Client: The target is the phosphohistidine phosphatase SixA from Flavobacteriaceae, possibly just one domain: MKTNKTIQFFRHAKSSWKHNLPDHDRPLKQRGINDIKLMSNYLKTNFLIPDLILSSTANRAKTTAQLFIGNLQLTEVSFCLKKELYDFSGESVLNQIKNCDNSVNVLAIFGHNFAITELSNILGDKYIENVTTSGFVQIEFEQNCWQKVKNGKTQKIVFPKLLK

The starting nanobody, numbered sequentially along its chain, is: EVQLVESGGGQVETGGSLRLSCQASGSIKGIRTMAWFRQRPGKEREFVATIRSDGGFTTYGSSVKGRFTISRDNAKSTVYLQMNSLKPEDTAVYYCYALIGIEFSWGQGTQVTVSS

Predicted starting complex, target first:
């Protein structure tokens, strides 16, 4: 009954450059919004409810998280924006994972590539060439402490293109 | 820890080309991911390009896609960034990055300045 740790990685949905905005503020494209709905419909049938949802502060990640939260009926789950998740390399994201409170057993993170792809490969046991926009990866660990998570078992890899 | 040293930066006119190199202190054959990041004046460090150990998978930031090409030469322990059609907005310090196991390594950076 021990307290396996599970991470749920979400890469933000497809975003637009058409609005002449800073990268941090770019909004989603309609295709991105459609992909979130497709992913949500697929995930809702067997979705492990997270104890905590963290998102990058970037508009595209935050909006992706908000849409998934609504579609998966997660509005009662704690949701926090973290500047440290606006990270493309994975270093800051990994620090956030390792510093997560151990009372959290299922942690969802909305972030960016290549952080999401690299961490999925570092932490899980299945090779992933690229986590696409709106992609989802779930990895379970045998460790009961976030600071020690390693050698996890990749339970789910779901991309919008696999559902079309 | 692998040491990374960037070179090839310099000053170039708009529309010009530069090729950056990142020399690693040891073999990069086992290094899963090598990448380039850049920091433009007054901005945070941003992603430019990444390449996997087999050389087959590459990805680019949207602002450089189609203009920049990343490649690696494992025999020379070197990663390259070919930068074409340079714009003033490409002016930045360019950093080489490597992911080795669970450790993240950064180079000291090389300056690229693109004049109007």
């Amino acid at each position: 009954m021990k307290t396996n740790k599970t991470i749920q990685f979400f890469r933000h949905a497809k975003s637009s450059w058409k609005h002449n905005l800073p990268d941090h503020d770019r909004p989603l494209k309609q295709r991105g919004i459609n992909d979130i709905k497709l992913m949500s419909n697929y995930l809702k049938t067997n979705f492990l409810i997270p104890d905590l949802i963290l998102s990058s502060t970037a508009n595209r990640a935050k909006t992706t998280a908000q849409l998934f939260i609504g579609n998966l009926q997660l509005t009662e789950v704690s949701f926090c924006l973290k500047k440290e998740l606006y990270d493309f390399s994975g270093e800051s994201v990994l620090n956030q994972i390792k510093n997560c409170d151990n009372s959290v057993n299922v942690l969802a993170i909305f972030g960016h590539n290549f952080a999401i792809t690299e961490l999925s490969n570092i932490l899980g046991d299945k090779y992933i060439e690229n986590v696409t926009t709106s992609g989802f990866v779930q990895i379970e660990f045998e460790q009961n402490c976030w600071q020690k998570v390693k050698n996890g078992k990749t339970q789910k890899i779901v991309f919008p293109k696999l559902l079309k | 820890e692998v040491q990374l040293v960037e070179s090839g930066g310099g000053q170039v006119e708009t529309g010009g080309s530069l090729r950056l190199s990142c020399q690693a202190s040891g073999s990069i054959k086992g290094i899963r991911t090598m990448a380039w990041f850049r920091q433009r004046p007054g901005k945070e460090r941003e992603f430019v390009a990444t390449i996997r150990s087999d050389g087959g998978f590459t990805t680019y930031g949207s602002s450089v896609k189609g203009r920049f090409t990343i490649s690696r030469d494992n025999a020379k322990s070197t990663v390259y960034l070919q930068m074409n059609s340079l714009k003033p907005e490409d002016t930045a310090v360019y950093y080489c990055y490597a992911l080795i196991g669970i450790e993240f390594s950064w180079g000291q950076g090389t300056q690229v300045t693109v004049s109007s």

Where is the site?

Consultant: It spans the target's helical residues E91, L94, K98, F114, E118, L119 and N121 to L123, and its loop residues Y86, F88 to G90, Y127, E129, V149 and K150. All structures and binding effects here are computed, not measured.

Client: The first candidate is T50L+Y97N, in CDR2 and CDR3.

Consultant: It is expected to hurt. Neither it nor the start docks convincingly, so contacts cannot say why. The start remains the current lead.

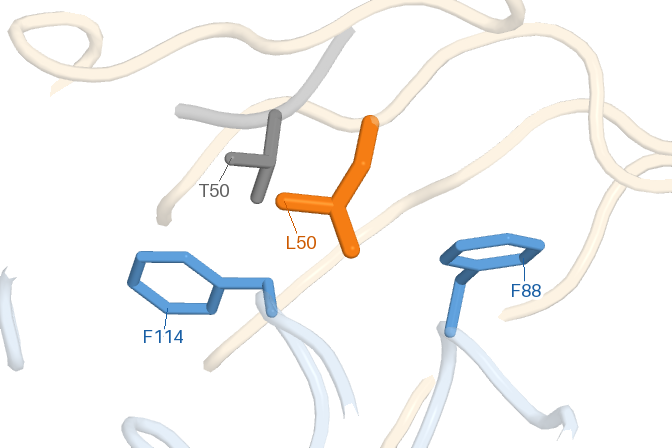
T50L near target F88 and F114, with the old side chain gray, the new one orange and target residues blue. In every panel, a dashed line is a polar contact in that particular model; the text goes by what most predictions agree on, which may be fewer bonds.

Client: What about F57H+L99V, in the same loops?

Consultant: This pair is expected to help and becomes the current lead. A credible pose appears, with H57 against target Y127 and V99 against target E118 and I122. The smaller side chains may fit more easily, though neither can take sole credit.

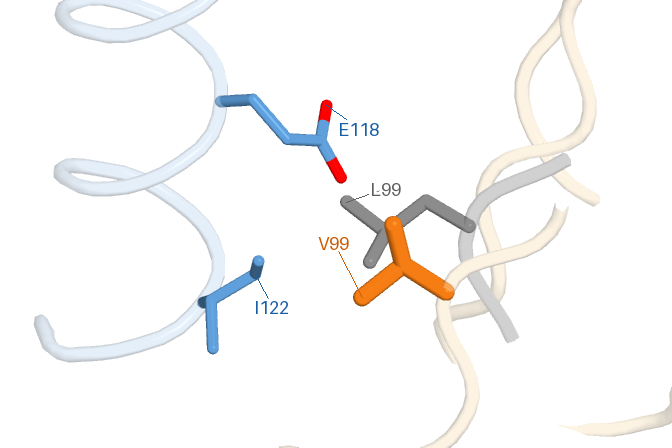
L99V beside target E118 and I122.

Client: And Y97I+F104V, both in CDR3?

Consultant: Expect it to hurt badly, with no reliable pose left. In the current lead, Y97 hydrogen-bonds to the backbone of target S89 and touches S89 and F114, while F104 covers target G90, E91, L94 and I122. The replacements probably lack the rings' reach, and isoleucine has no hydroxyl.

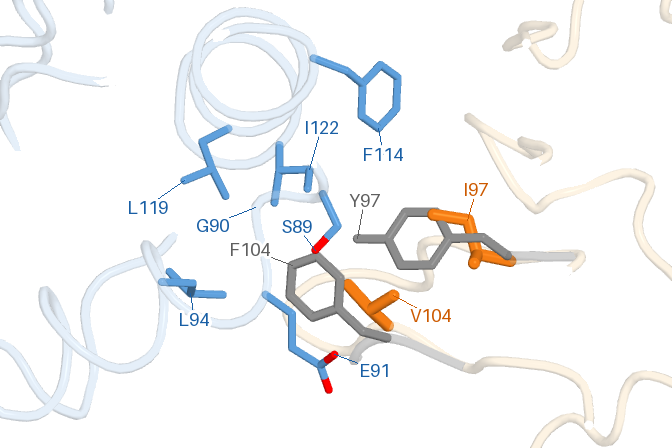
F104V and Y97I overlaid on the earlier pose, near target S89, E91, L94 and F114.

Client: How does T58L+I102L fare?

Consultant: It is expected to help, so both mutations stay. In CDR3, I102 only grazes target L94, K98 and I122, whereas L102 rests against L94 and I122, suggesting that leucine's branching suits this hydrophobic patch. CDR2 position 58 has no consistent contact either way. R32 gains target N121, while V99 loses target E118 and F104 loses target I122.

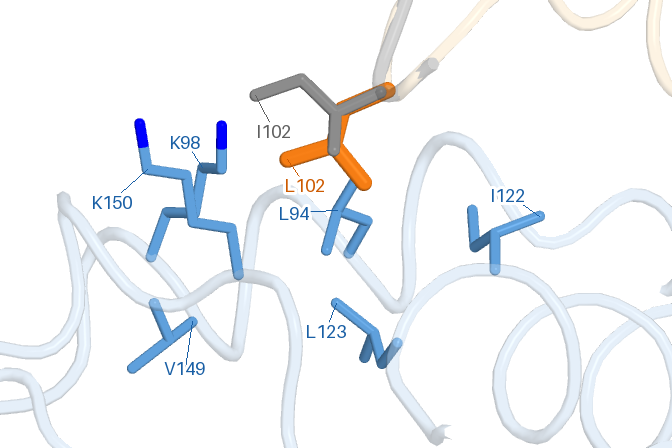
I102L among target L94, K98, I122 and L123.

Client: Suppose we take T33Q+L102W.

Consultant: That is expected to hurt severely, and the docking becomes uncertain. T33 in CDR1 touches and hydrogen-bonds to target E118. Longer glutamine may misplace that bond, or tryptophan may crowd leucine's spot by target L94 and I122.

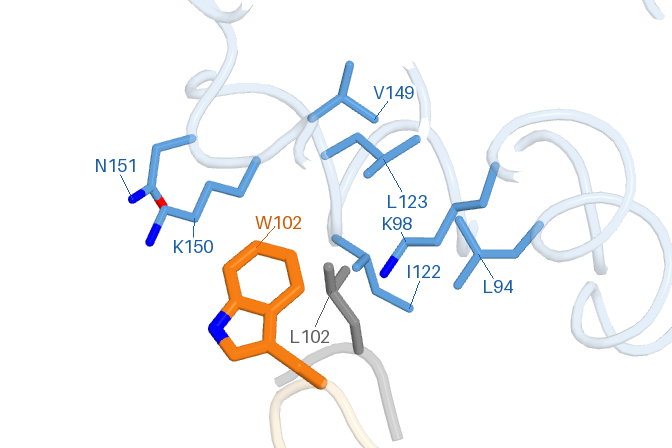
L102W near target L94, I122 and L123.

Client: What does R32I+G101P do?

Consultant: It too is expected to hurt greatly, leaving no trustworthy pose. R32 in CDR1 lies against target N121, and G101 brushes target I122. Isoleucine removes a long polar side chain, and proline may force CDR3 out of shape.

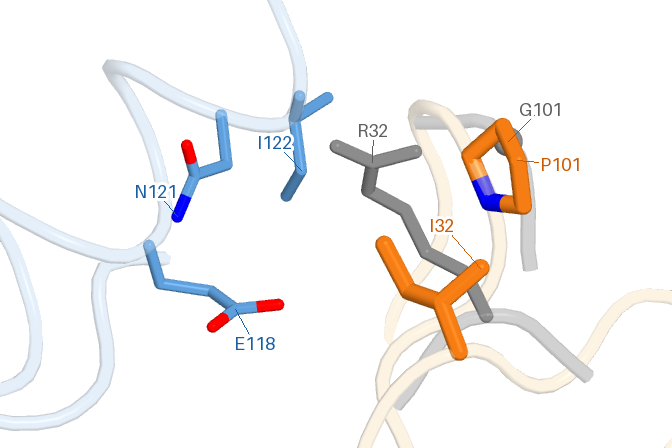
R32I and G101P near target E118, N121 and I122.

Client: And G101Y+F104Y?

Consultant: The pair is expected to hurt a lot, with no dependable docking. One tyrosine adds bulk beside target I122. The other adds a hydroxyl to the ring lying on target G90, E91 and L94, where there may be no room for it.

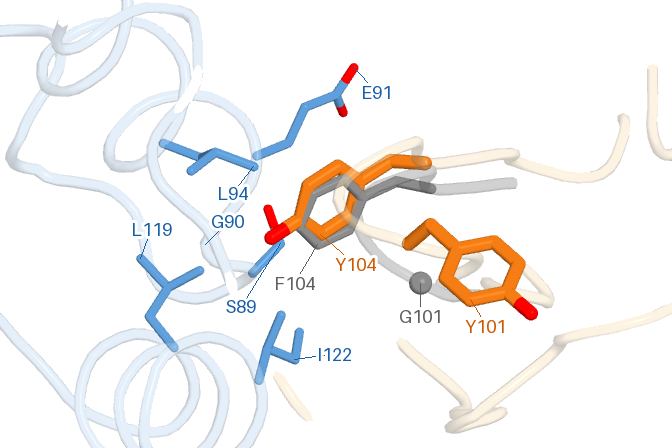
F104Y and G101Y near target G90, E91, L94 and I122.

Client: What about G55Q alone, in CDR2?

Consultant: It is expected to help and joins the current lead. Neither residue keeps in touch with the target, so contacts leave the gain unexplained.

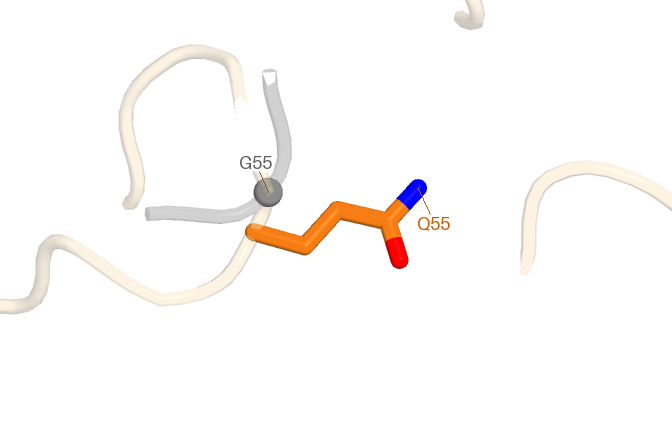
G55Q, with no target residue close enough to draw.

Client: How about G101A+L102W+F104R?

Consultant: Expect this trio to hurt heavily, and no convincing pose survives. It enlarges two residues next to target I122 and swaps the ring on target G90, E91 and L94 for a flexible cation. Any attraction to E91 seems insufficient to compensate.

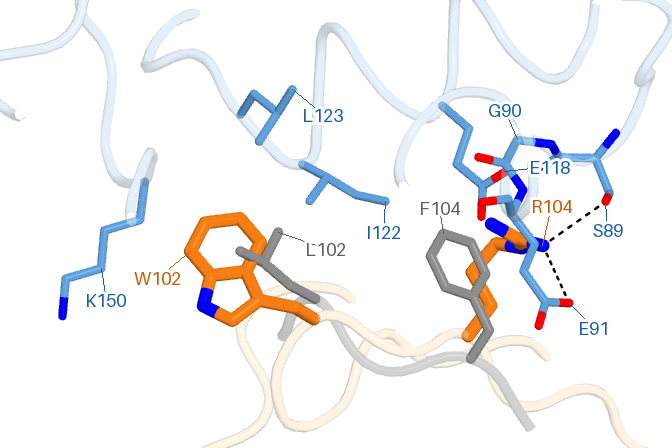
F104R and L102W near target E91, I122 and L123.

Client: Then Y97S+F104G?

Consultant: It is expected to hurt sharply, again without a reliable pose. Serine keeps a hydroxyl but is probably too short to reach target S89 and F114, and glycine has no side chain to cover target G90, E91 and L94.

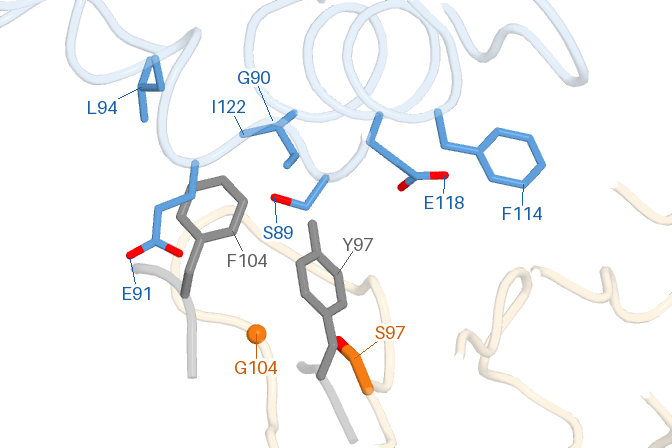
F104G and Y97S near target S89, E91, L94 and F114.

Client: What happens with R32Y+T33K in CDR1?

Consultant: These are expected to hurt badly, and the placement becomes doubtful. R32 touches target I122 in the current lead, and T33 bonds to target E118. Lysine complements that glutamate's charge but may be too long, although the tyrosine could also be responsible.

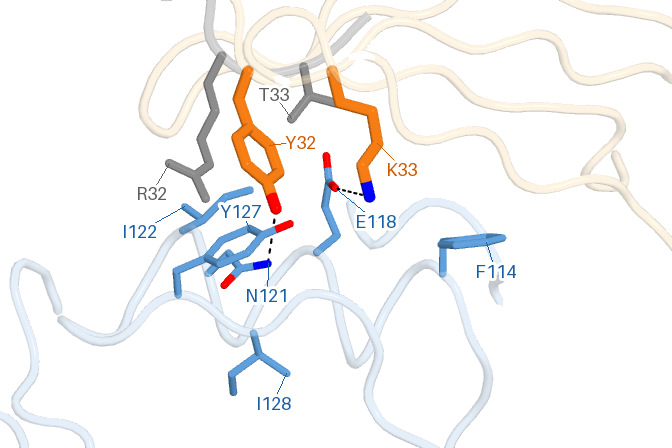
T33K and R32Y near target E118, N121 and I122.

Client: And G101D+E103V in CDR3?

Consultant: That is expected to help, giving a new current lead. Position 101 gives up its light touch on target I122, and 103 has no lasting contact before or after. L102 gains target L123 while V99 loses target I122, so the loop may settle differently.

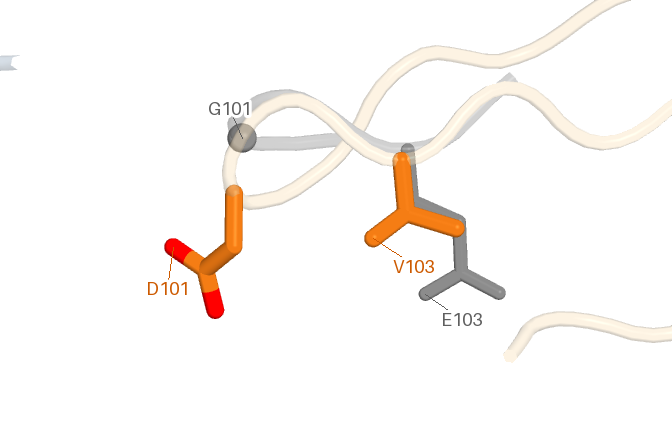
G101D and E103V, with no target residue close enough to draw.

Client: What of R32F+V99I?

Consultant: It is expected to hurt, so neither mutation stays. R32's hydrogen bond to the backbone of target N121 goes, and F32 finds no stable partner. I99 presses on target E118 and I122, which V99 only skims, but closer contact need not mean a better fit.

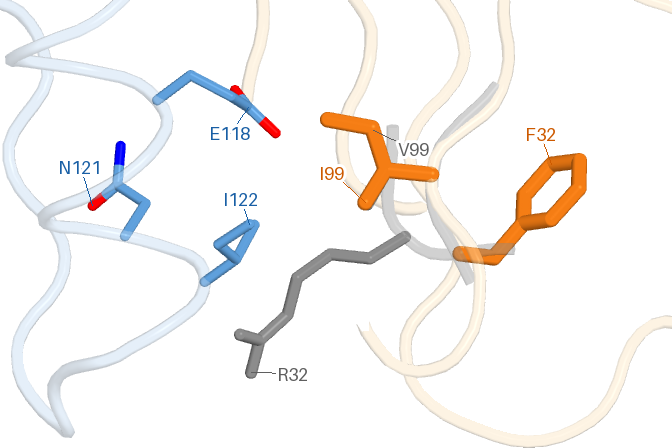
V99I and R32F near target E118, N121 and I122.

Client: How does R52N+F104E compare?

Consultant: Expect it to hurt severely, with no credible pose. R52 in CDR2 forms a salt bridge with target E118 and touches target N121, and neutral asparagine cannot make that bridge. Glutamate replaces the ring at 104 with a negative charge that probably repels target E91.

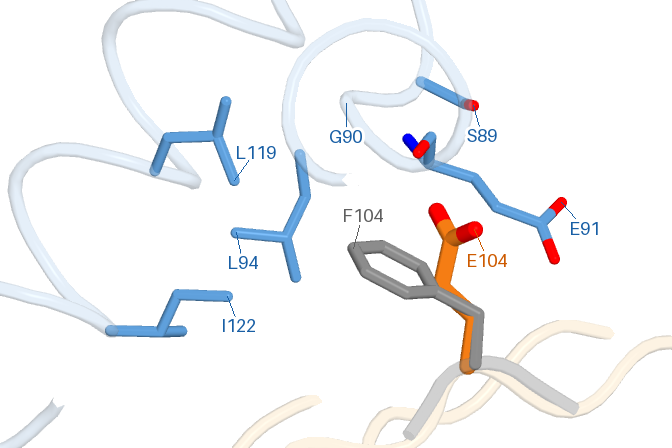
F104E overlaid on the earlier pose, near target G90, E91 and L94.

Client: And G56N+I100K, in CDR2 and CDR3?

Consultant: Together they are expected to help and are carried forward. Neither position engages the target consistently, before or after, and framework F37 loses target F88, so the contacts offer no reason.

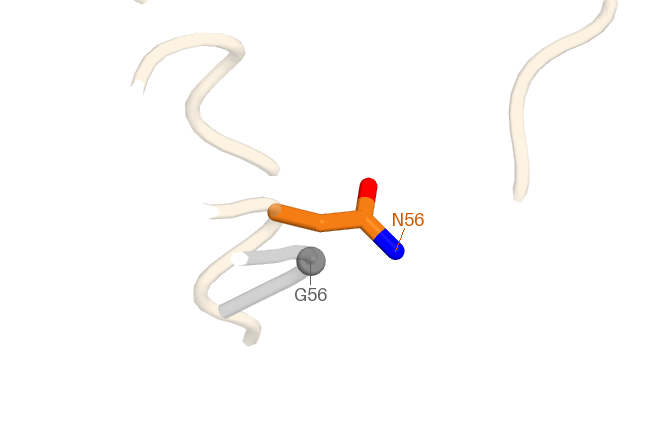
G56N, with no target residue close enough to draw.

Client: What about I28L+G30S+R32N in CDR1?

Consultant: This set is expected to help and becomes the current lead. None of the new residues holds a target contact, and R32's bond to target N121 disappears, so that bond seems dispensable. V99 regains target I122, perhaps through a small shift in the loops.

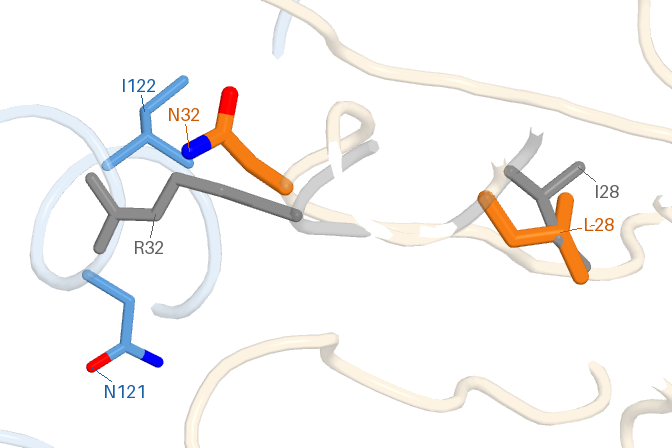
R32N and I28L near target N121 and I122.

Client: How does Q55Y+V99L do?

Consultant: It is expected to hurt greatly, despite added contacts. L99 reaches target E118 as well as I122, N32 meets target I122, L102 meets target L94, and H57 hydrogen-bonds to target Y127. However, Y97 loses its packing against target S89. Leucine may nudge the binder out of position, though Y55, which has no regular partner, cannot be ruled out.

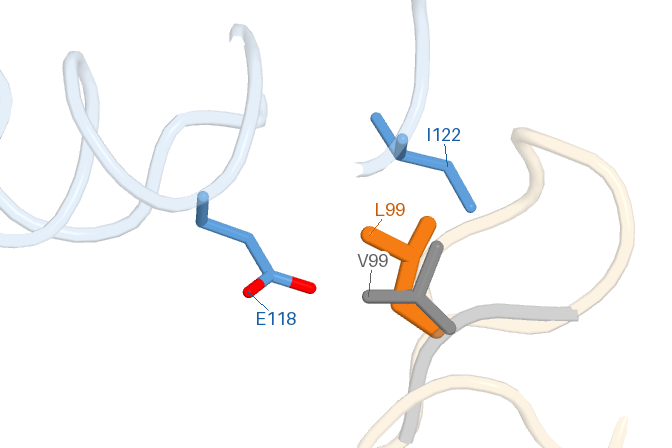
V99L beside target E118 and I122.

Client: And L102F+F104I?

Consultant: That is expected to hurt substantially. F102 keeps leucine's contacts with target I122, L123 and K150, but I104 retains only target E91, losing G90 and L94. The missing flat ring at 104 is the likelier cause.

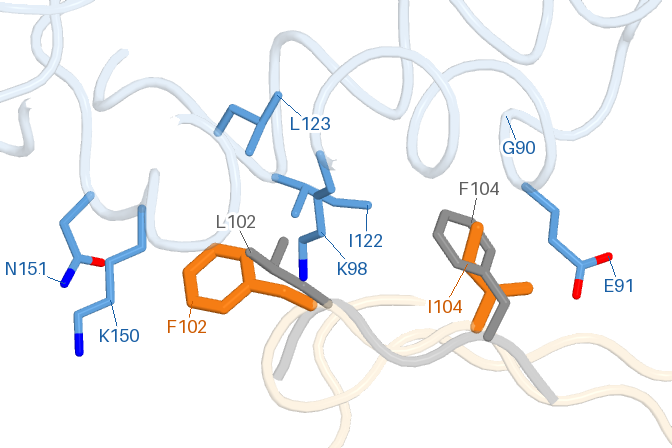
L102F and F104I near target G90, E91, I122 and L123.

Client: Which design comes out best?

Consultant: The one combining I28L+G30S+R32N+G55Q+G56N+F57H+T58L+L99V+I100K+G101D+I102L+E103V. It has a confidently modelled interface and is predicted to bind far better than the start: EVQLVESGGGQVETGGSLRLSCQASGSLKSINTMAWFRQRPGKEREFVATIRSDQNHLTYGSSVKGRFTISRDNAKSTVYLQMNSLKPEDTAVYYCYAVKDLVFSWGQGTQVTVSS

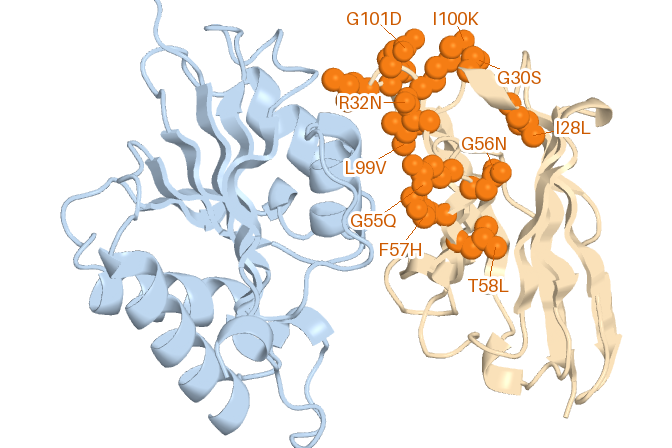
The final complex, with the target pale blue, the binder pale orange and side chains differing from the start as orange spheres.

Client: So what does this target want from a binder?

Consultant: The predictions favor aromatic cover and well-placed polar partners. Binder F104 lies across target G90, E91 and L94, and binder Y97 bonds to the target S89 backbone while touching F114. Target E118 takes a hydrogen bond from short, polar T33 and a salt bridge from R52. Target I122 suits modest aliphatic side chains, V99 and L102, with L102 also reaching target L123 and K150. Binder H57 and R52 meet target Y127.

Binder T50 and framework F37 and F47 surround target F114. Framework E44 touches target Y86 and F88, and W106 rests on target S89 and bonds to E91.

The predictions argue against replacing F104, Y97 or R52, lengthening T33, enlarging V99, or putting an aromatic ring at 102. Those mutations always come with others, so individual blame remains an inference. Positions without direct contacts, such as 55, can also improve the predicted binding, while extra contacts alone do not guarantee a gain.